Scientist: The target is a bacterial HU domain-containing protein.

Target sequence: MAIKFNVIERGEPGVVGGGTKKYYASPQMNGELDLEDLTKAIEKISTVSGADIRAVVYAMVDVMKDSLANGRIVRLGDLGSLRVSISSEGKATAEEVNASTIKGARVLFSPGKELKDMLKTVTYTRES

Starting minibinder: GKISPSAQAARVRRLGALAKLFFFMFYGSELTEERAAEVERQMDEKTEEIVEKYKNVADDSEEVNGRIARDIVREFFKIINQ

Predicted structure:
């Protein structure tokens, strides 16, 4: 198991004027695994049709989406968890805070045990 | 198209079995043998309730298939998180 990386040049983070240029490792992605690939892999090891696989996968996405939209944390066991995070304008009084005070939202993923354990054993290979 | 009640029941059970596989893949290592057996029993019971809910729906469209799968997955999340 190896993550390939390249070397990049950047100024120092948080230093006004960029400081002395330094060199950092930057990960090189090794392709992607998408839903079509996953569906084909599951079909190879089972008697379940691709249509049924897609139905369950899409249902999981929809149920997770609805739960997140209602402010619930979605926990996916050893994989991790998802939640919605918001950012807000600051107001002088509590009475001034309402839905229009919210500047934005994003979904945050917190890795679970299986992913954290994987990172403990991963190695790194310089590509260039 | 049209689907018989027995064919619709088989479809619901097939989707339930697949969803159960996904849930045990994510959660299986966290469950004791006793808890896993109870969770599986509840999931099977809930699947049969959903079989009954859809037995008279003669529609085998992707829309109905998606609805069945969403019902199953929603209930399975409730079971696993209690």
């Amino acid at each position: 198991m190896a993550i390939k990386f390249n070397v990049i040049e950047r100024g120092e983070p948080g230093v006004v004027g960029g400081g002395t240029k330094k060199y950092y490792a930057s990960p090189q992605m090794n392709g992607e695994l998408d839903l079509e690939d996953l569906t084909k892999a599951i079909e190879k090891i089972s008697t379940v049709s691709g249509a049924d696989i897609r139905a369950v996968v899409y249902a999981m996405v929809d149920v997770m989406k609805d739960s997140l939209a209602n402010g619930r944390i979605v926990r996916l066991g050893d994989l991790g968890s998802l939640r919605v995070s918001i950012s807000s304008e600051g107001k002088a009084t509590a009475e001034e805070v309402n839905a229009s005070t919210i500047k934005g939202a994003r979904v945050l993923f917190s890795p679970g045990k299986e992913l954290k354990d994987m990172l403990k054993t991963v190695t790194y290979t310089r590509e260039s | 198209g049209k689907i018989s009640p027995s064919a619709q029941a088989a479809r619901v059970r097939r989707l339930g079995a697949l969803a159960k596989l996904f849930f045990f893949m994510f959660y299986g290592s966290e469950l004791t043998e006793e808890r896993a057996a109870e969770v599986e029993r509840q999931m099977d019971e809930k699947t049969e309730e959903i079989v009954e809910k859809y037995k008279n729906v003669a529609d085998d469209s992707e829309e109905v298939n998606g609805r069945i799968a969403r019902d199953i997955v929603r209930e399975f999340f409730k079971i696993i998180n209690q």

All structures and binding effects here are predictions, so experiments might show otherwise.

Which way does binding move with the binder swaps Ala69 to Ile and Val73 to Met?

Colleague: Sharply downward, as predicted. Originally, Ala69 rests on target Ala55, and Val73 on target Ala59, Met60 and Val63. The variant has no reliable placement, perhaps because larger side chains crowd this target helix.

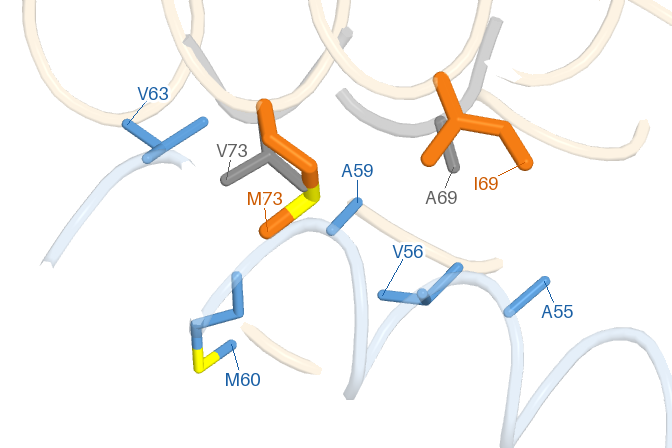
Val73 to Met and Ala69 to Ile near target Ala55, Ala59 and Val63, with old side chains gray, new ones orange and target residues blue. In every panel, a dashed line is a polar contact in that particular model; the text counts only contacts that most of the models share.

Scientist: Do Glu30 to Arg and Asn65 to Tyr strengthen or weaken the complex?

Colleague: Neither, in the model. Arg30 replaces a like-charge pairing with a salt bridge to target Asp78. Tyr65 packs against target Ala51, Asp52 and Ala55, which Asn only grazed, and hydrogen-bonds to Asp52. These apparent gains leave the flat result unexplained.

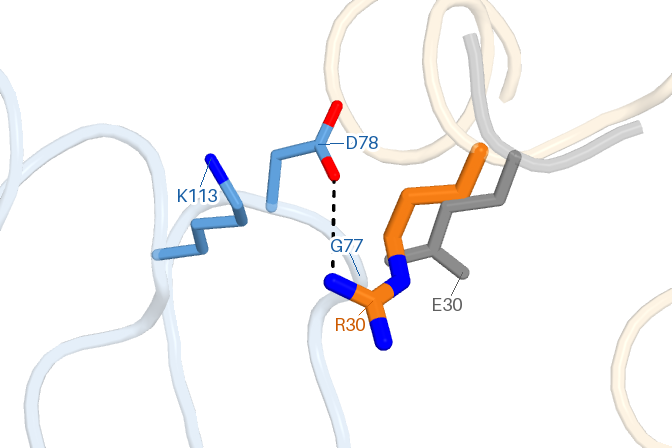
Glu30 to Arg near target Gly77, Asp78 and Lys113.

Scientist: How does a design with Phe22 to Glu, Phe26 to Trp and Arg74 to Val fare?

Colleague: Far worse, with no dependable predicted complex. Phe22 covered target Ile42, Val56, Val57 and Met60, Phe26 met target Met60 and Leu79, and Arg74 touched target Val63. Burying glutamate among hydrophobic residues is probably costly, though the other swaps may contribute.

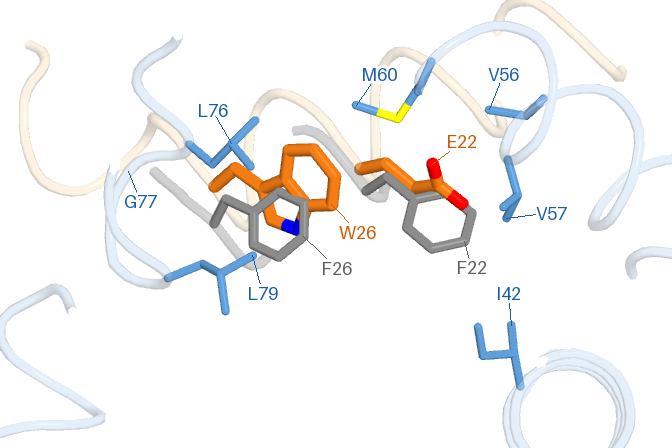
Phe26 to Trp and Phe22 to Glu near target Ile42, Met60 and Leu79.

Scientist: Do Leu18 to Arg and Tyr27 to Glu affect binding at all?

Colleague: Yes, predicted binding weakens, and the placement is uncertain. Leu18 nestled among target Val48, Asp52, Ile53 and Val56. Tyr27 lay on target Leu76 and Gly77, hydrogen-bonding to the Arg75 backbone. Charged replacements plausibly spoil that packing.

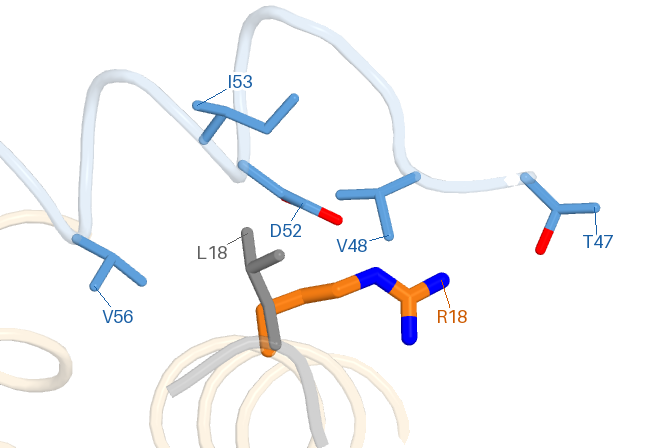
Leu18 to Arg near target Val48, Asp52, Ile53 and Val56.

Scientist: Where do Phe22 to Leu and Asn65 to Lys take binding?

Colleague: Upward in the prediction, making this the reference for subsequent swaps. Leu22 keeps only target Met60 from the ring's contacts, while Lys65 forms a salt bridge with target Asp52 and packs against Ala55. The charge pairing may help, but neither swap is tested alone.

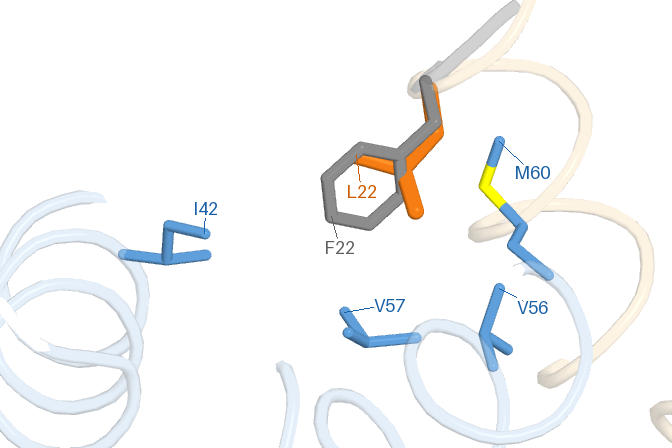
Phe22 to Leu near target Ile42, Val56, Val57 and Met60.

Scientist: Do Ala19 to Met, Val73 to Leu and Phe77 to Met tighten or loosen the complex?

Colleague: They are predicted to loosen it greatly, leaving no trustworthy arrangement. Ala19 skimmed target Val56, while Val73 and Phe77 together covered target Ala59, Met60, Val63 and Met64. All three replacements are hydrophobic, suggesting that shape matters too.

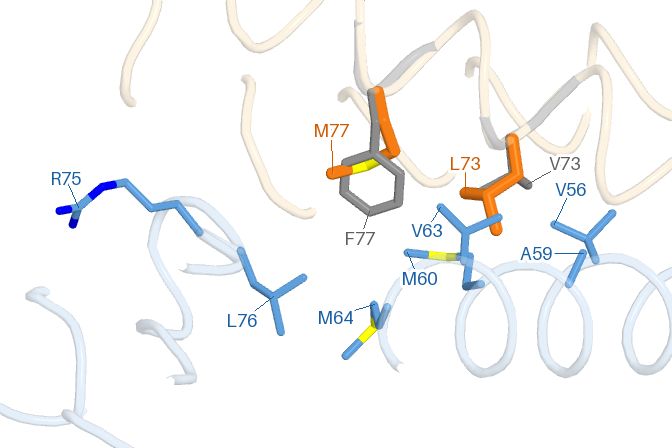
Val73 to Leu and Phe77 to Met, overlaid on the earlier pose, near target Met60, Val63 and Met64.

Scientist: How does Ser6 to Ala with Phe26 to Leu compare with the reference?

Colleague: It fares better in the model and becomes the reference. Position 6 has no lasting target contact either way. Leu26 keeps the backbone hydrogen bond to target Asp78 but loses packing against Met60, Leu76 and Leu79, so the contacts don't explain the gain.

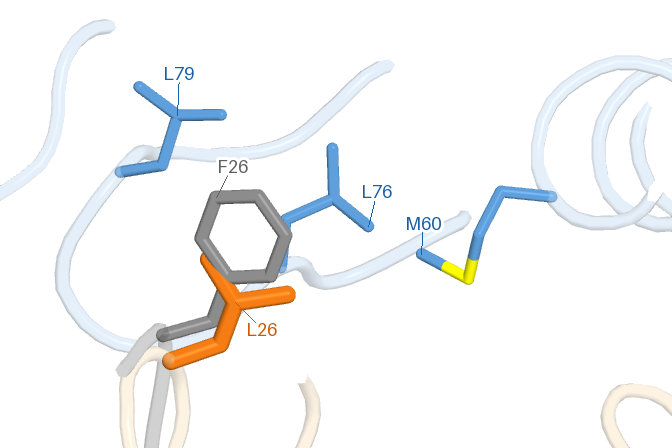
Phe26 to Leu near target Met60, Leu76 and Leu79.

Scientist: Do Arg14 to Phe, Leu15 to Lys and Leu26 to Lys change anything?

Colleague: Yes, predicted binding falls steeply, and no clear docking emerges. Arg14 made a salt bridge with target Asp52, which Leu15 also touched. Phenylalanine cannot pair with that charge, and Lys26 would put a charge beside a hydrophobic patch. Either could hurt.

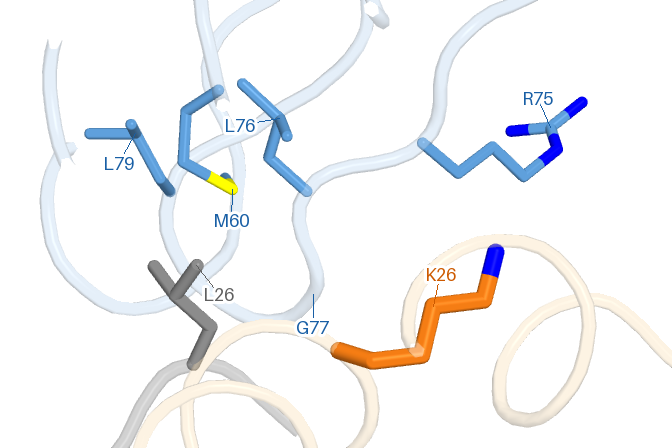
Leu26 to Lys, overlaid on the earlier pose, near target Met60, Leu76 and Leu79.

Scientist: Which direction does binding go with Arg70 to Ala and Arg74 to Gln?

Colleague: Downward, by prediction. Arg70 packed against target Ala59 and Asp62 and formed a salt bridge with the latter, whereas alanine hardly reaches the surface. Position 74 only brushes target Val63 before and after, so losing Arg70 is the likelier cause.

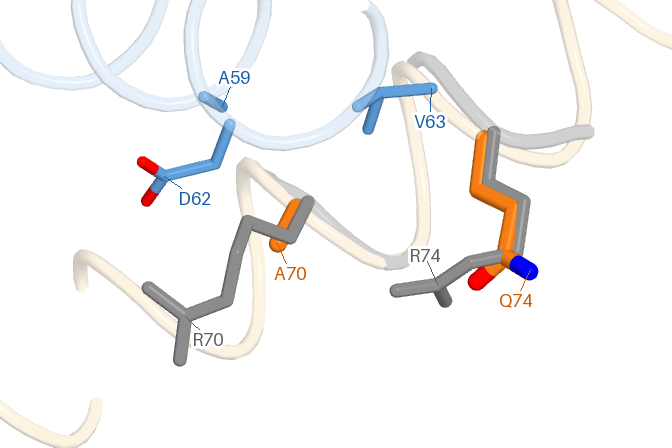
Arg70 to Ala and Arg74 to Gln near target Ala59, Asp62 and Val63.

Scientist: Do Leu18 to Tyr and Phe77 to Tyr strengthen or weaken binding?

Colleague: They weaken modelled binding greatly, and the pose is unresolved. Tyrosine may be too bulky for Leu18's place by target Val48 and Ile53. At 77, it adds a hydroxyl where phenylalanine met nonpolar target Met60, Val63, Met64 and Leu76.

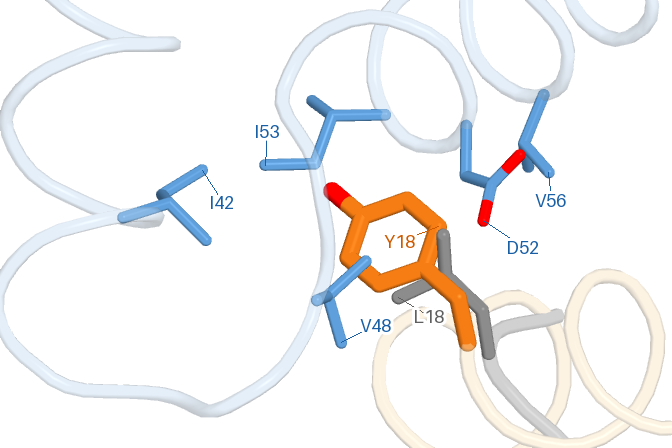
Leu18 to Tyr near target Ile42, Val48, Ile53 and Val56.

Scientist: How does the design with Leu18 to Ile and Ala69 to Met do?

Colleague: Far worse, computationally. Ile18 loses target Ile53, Met69 reaches beyond target Ala55 to Val56 and Ala59, and binder Phe23 loses target Met60. The longer side chain at 69 might wedge the helices apart, though isoleucine's shape could also matter.

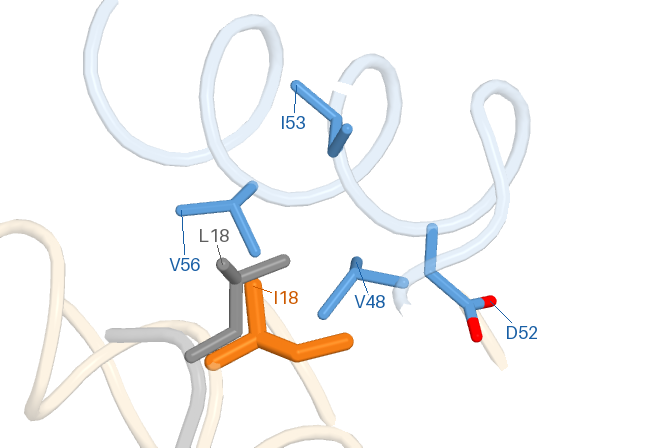
Leu18 to Ile near target Val48, Asp52, Ile53 and Val56.

Scientist: Is there any effect from Arg14 to Asn and Leu26 to His?

Colleague: Yes, expected binding is much weaker, with no credible bound structure. Asparagine cannot keep Arg14's salt bridge to target Asp52. Leu26 bonded to target Asp78 through its backbone, and histidine may be too polar for the neighbouring surface.

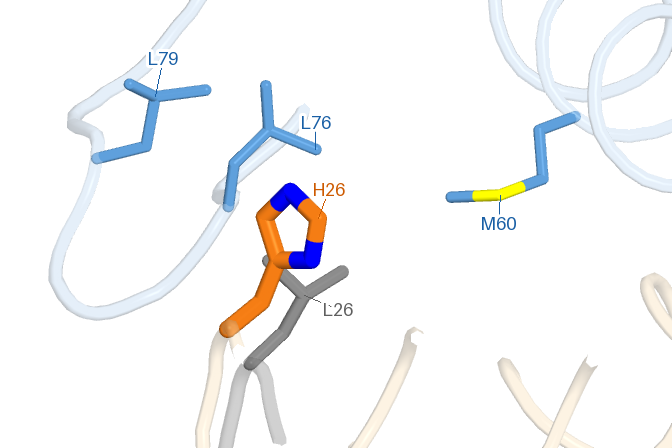
Leu26 to His near target Met60, Leu76 and Leu79.

Scientist: Which way does binding shift with Leu18 to Thr, Val51 to Ala and Ala58 to Ser?

Colleague: Upward in the model, and all three enter the reference. Thr18 keeps leucine's partners, while binder positions 51 and 58 make no steady contact. Binder Ala19, Leu21 and Leu22 gain target Val56, Val48 and Ile42, respectively. Leu22 leaves target Met60, and binder Lys65 and Ala69 leave target Ala55. The smaller threonine may let the helix resettle, but its contribution isn't isolated.

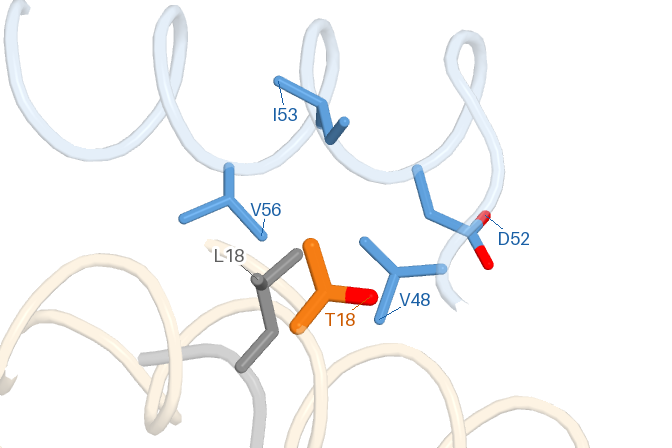
Leu18 to Thr near target Val48, Asp52, Ile53 and Val56.

Scientist: Is the complex stronger or weaker with Leu26 to Arg, Lys65 to Met and Arg74 to Tyr?

Colleague: Much weaker by prediction, and its geometry is uncertain. In the reference, Leu26 lies against target Leu79, Lys65 pairs with target Asp52, and Arg74 grazes target Val63. Adding charge at a hydrophobic contact and removing a salt bridge could both cost binding.

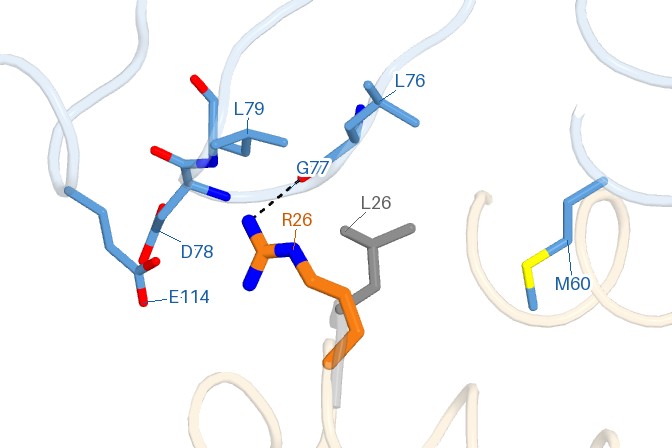
Leu26 to Arg near target Met60, Leu76, Asp78 and Leu79.

Scientist: How do Tyr27 to Phe, Ser29 to Gly and Val64 to Ile fare against the reference?

Colleague: About equally in the prediction, so the reference stays. Phe27 still packs along target Arg75, Leu76 and Gly77 without tyrosine's hydrogen bond. Gly29 gives up serine's bond to target Asp78, and position 64 has no steady contact. Both bonds therefore look dispensable.

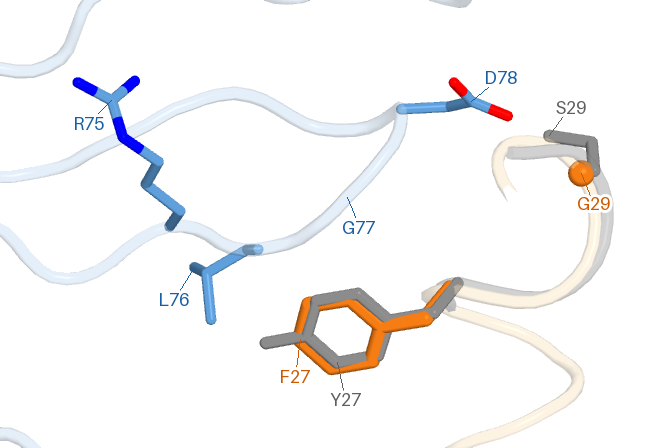
Tyr27 to Phe and Ser29 to Gly near target Arg75, Leu76, Gly77 and Asp78.

Scientist: Do Met25 to Trp and Phe77 to Leu do anything to binding?

Colleague: Yes, they are predicted to weaken it. Trp25 keeps target Ile42 and adds Ile45, but binder Leu22 loses Ile42. Leu77 scarcely reaches target Val63 and drops Met64 and Leu76, suggesting that the ring is needed to span this patch.

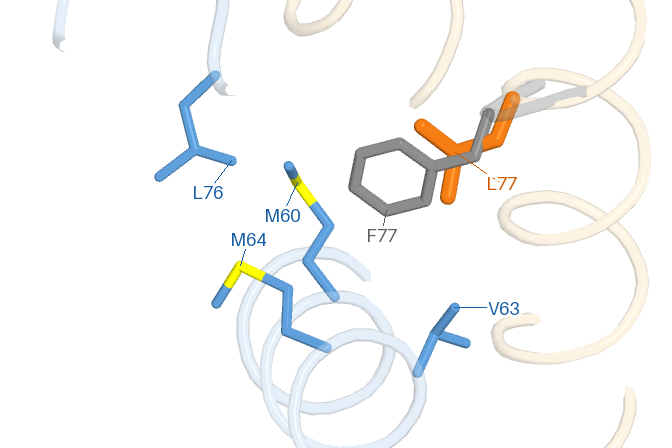
Phe77 to Leu near target Met60, Val63, Met64 and Leu76.

Scientist: Where does binding go with Thr18 to Phe, Met25 to Trp and Glu30 to Arg?

Colleague: Downward, as computed. Phe18 trades target Asp52 for Ile42, which binder positions 22 and 25 both lose. Binder Leu21 and Leu22 also lose target Val48 and Val56, respectively. The ring may displace its neighbours, and Arg30's new salt bridge to target Asp78 doesn't rescue the design.

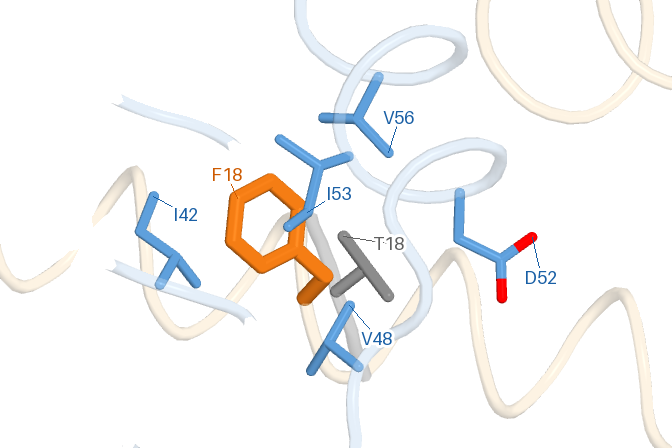
Thr18 to Phe near target Ile42, Val48, Asp52, Ile53 and Val56.

Scientist: Which design is best overall?

Colleague: The one carrying Ser6 to Ala, Leu18 to Thr, Phe22 to Leu, Phe26 to Leu, Val51 to Ala, Ala58 to Ser and Asn65 to Lys. It is predicted to bind far better than the start, with a confidently modelled interface.

Its sequence: GKISPAAQAARVRRLGATAKLLFFMLYGSELTEERAAEVERQMDEKTEEIAEKYKNVSDDSEEVKGRIARDIVREFFKIINQ

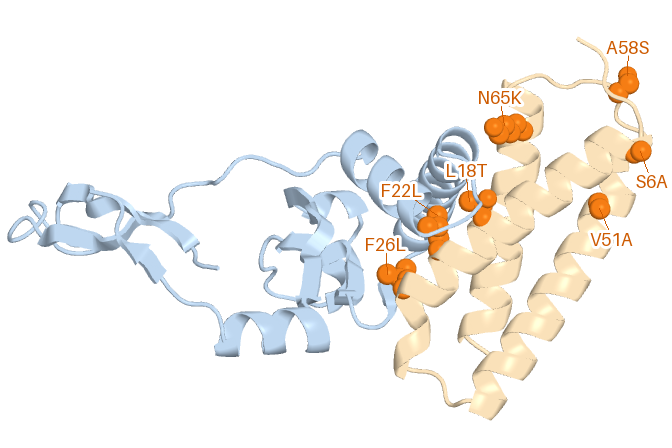
The final complex, with the target pale blue, the binder pale orange and side chains changed from the start as orange spheres.

Scientist: What does this target want from a binder?

Colleague: The predictions favor a closely fitted, mostly hydrophobic face on the binder's first and third helices, though grouped swaps make individual preferences tentative. On the first helix, that means modest side chains: Thr18 by target Val48 and Ile53, Leu22 by target Ile42 and Val56, and Leu26 by target Leu79. Either Tyr or Phe serves at 27.

On the third helix, they favor small Ala69, compact Val73, and Phe77 spanning target Val63, Met64 and Leu76. Positive Lys65 and Arg70 complement target Asp52 and Asp62, whereas a salt bridge to target Asp78 brings no evident benefit.

They disfavor large side chains at binder position 18, charge at 22, charged or polar residues at 26, extra bulk at 69 and 73, and replacing Arg70 or Phe77. Fit appears to matter more than added contacts.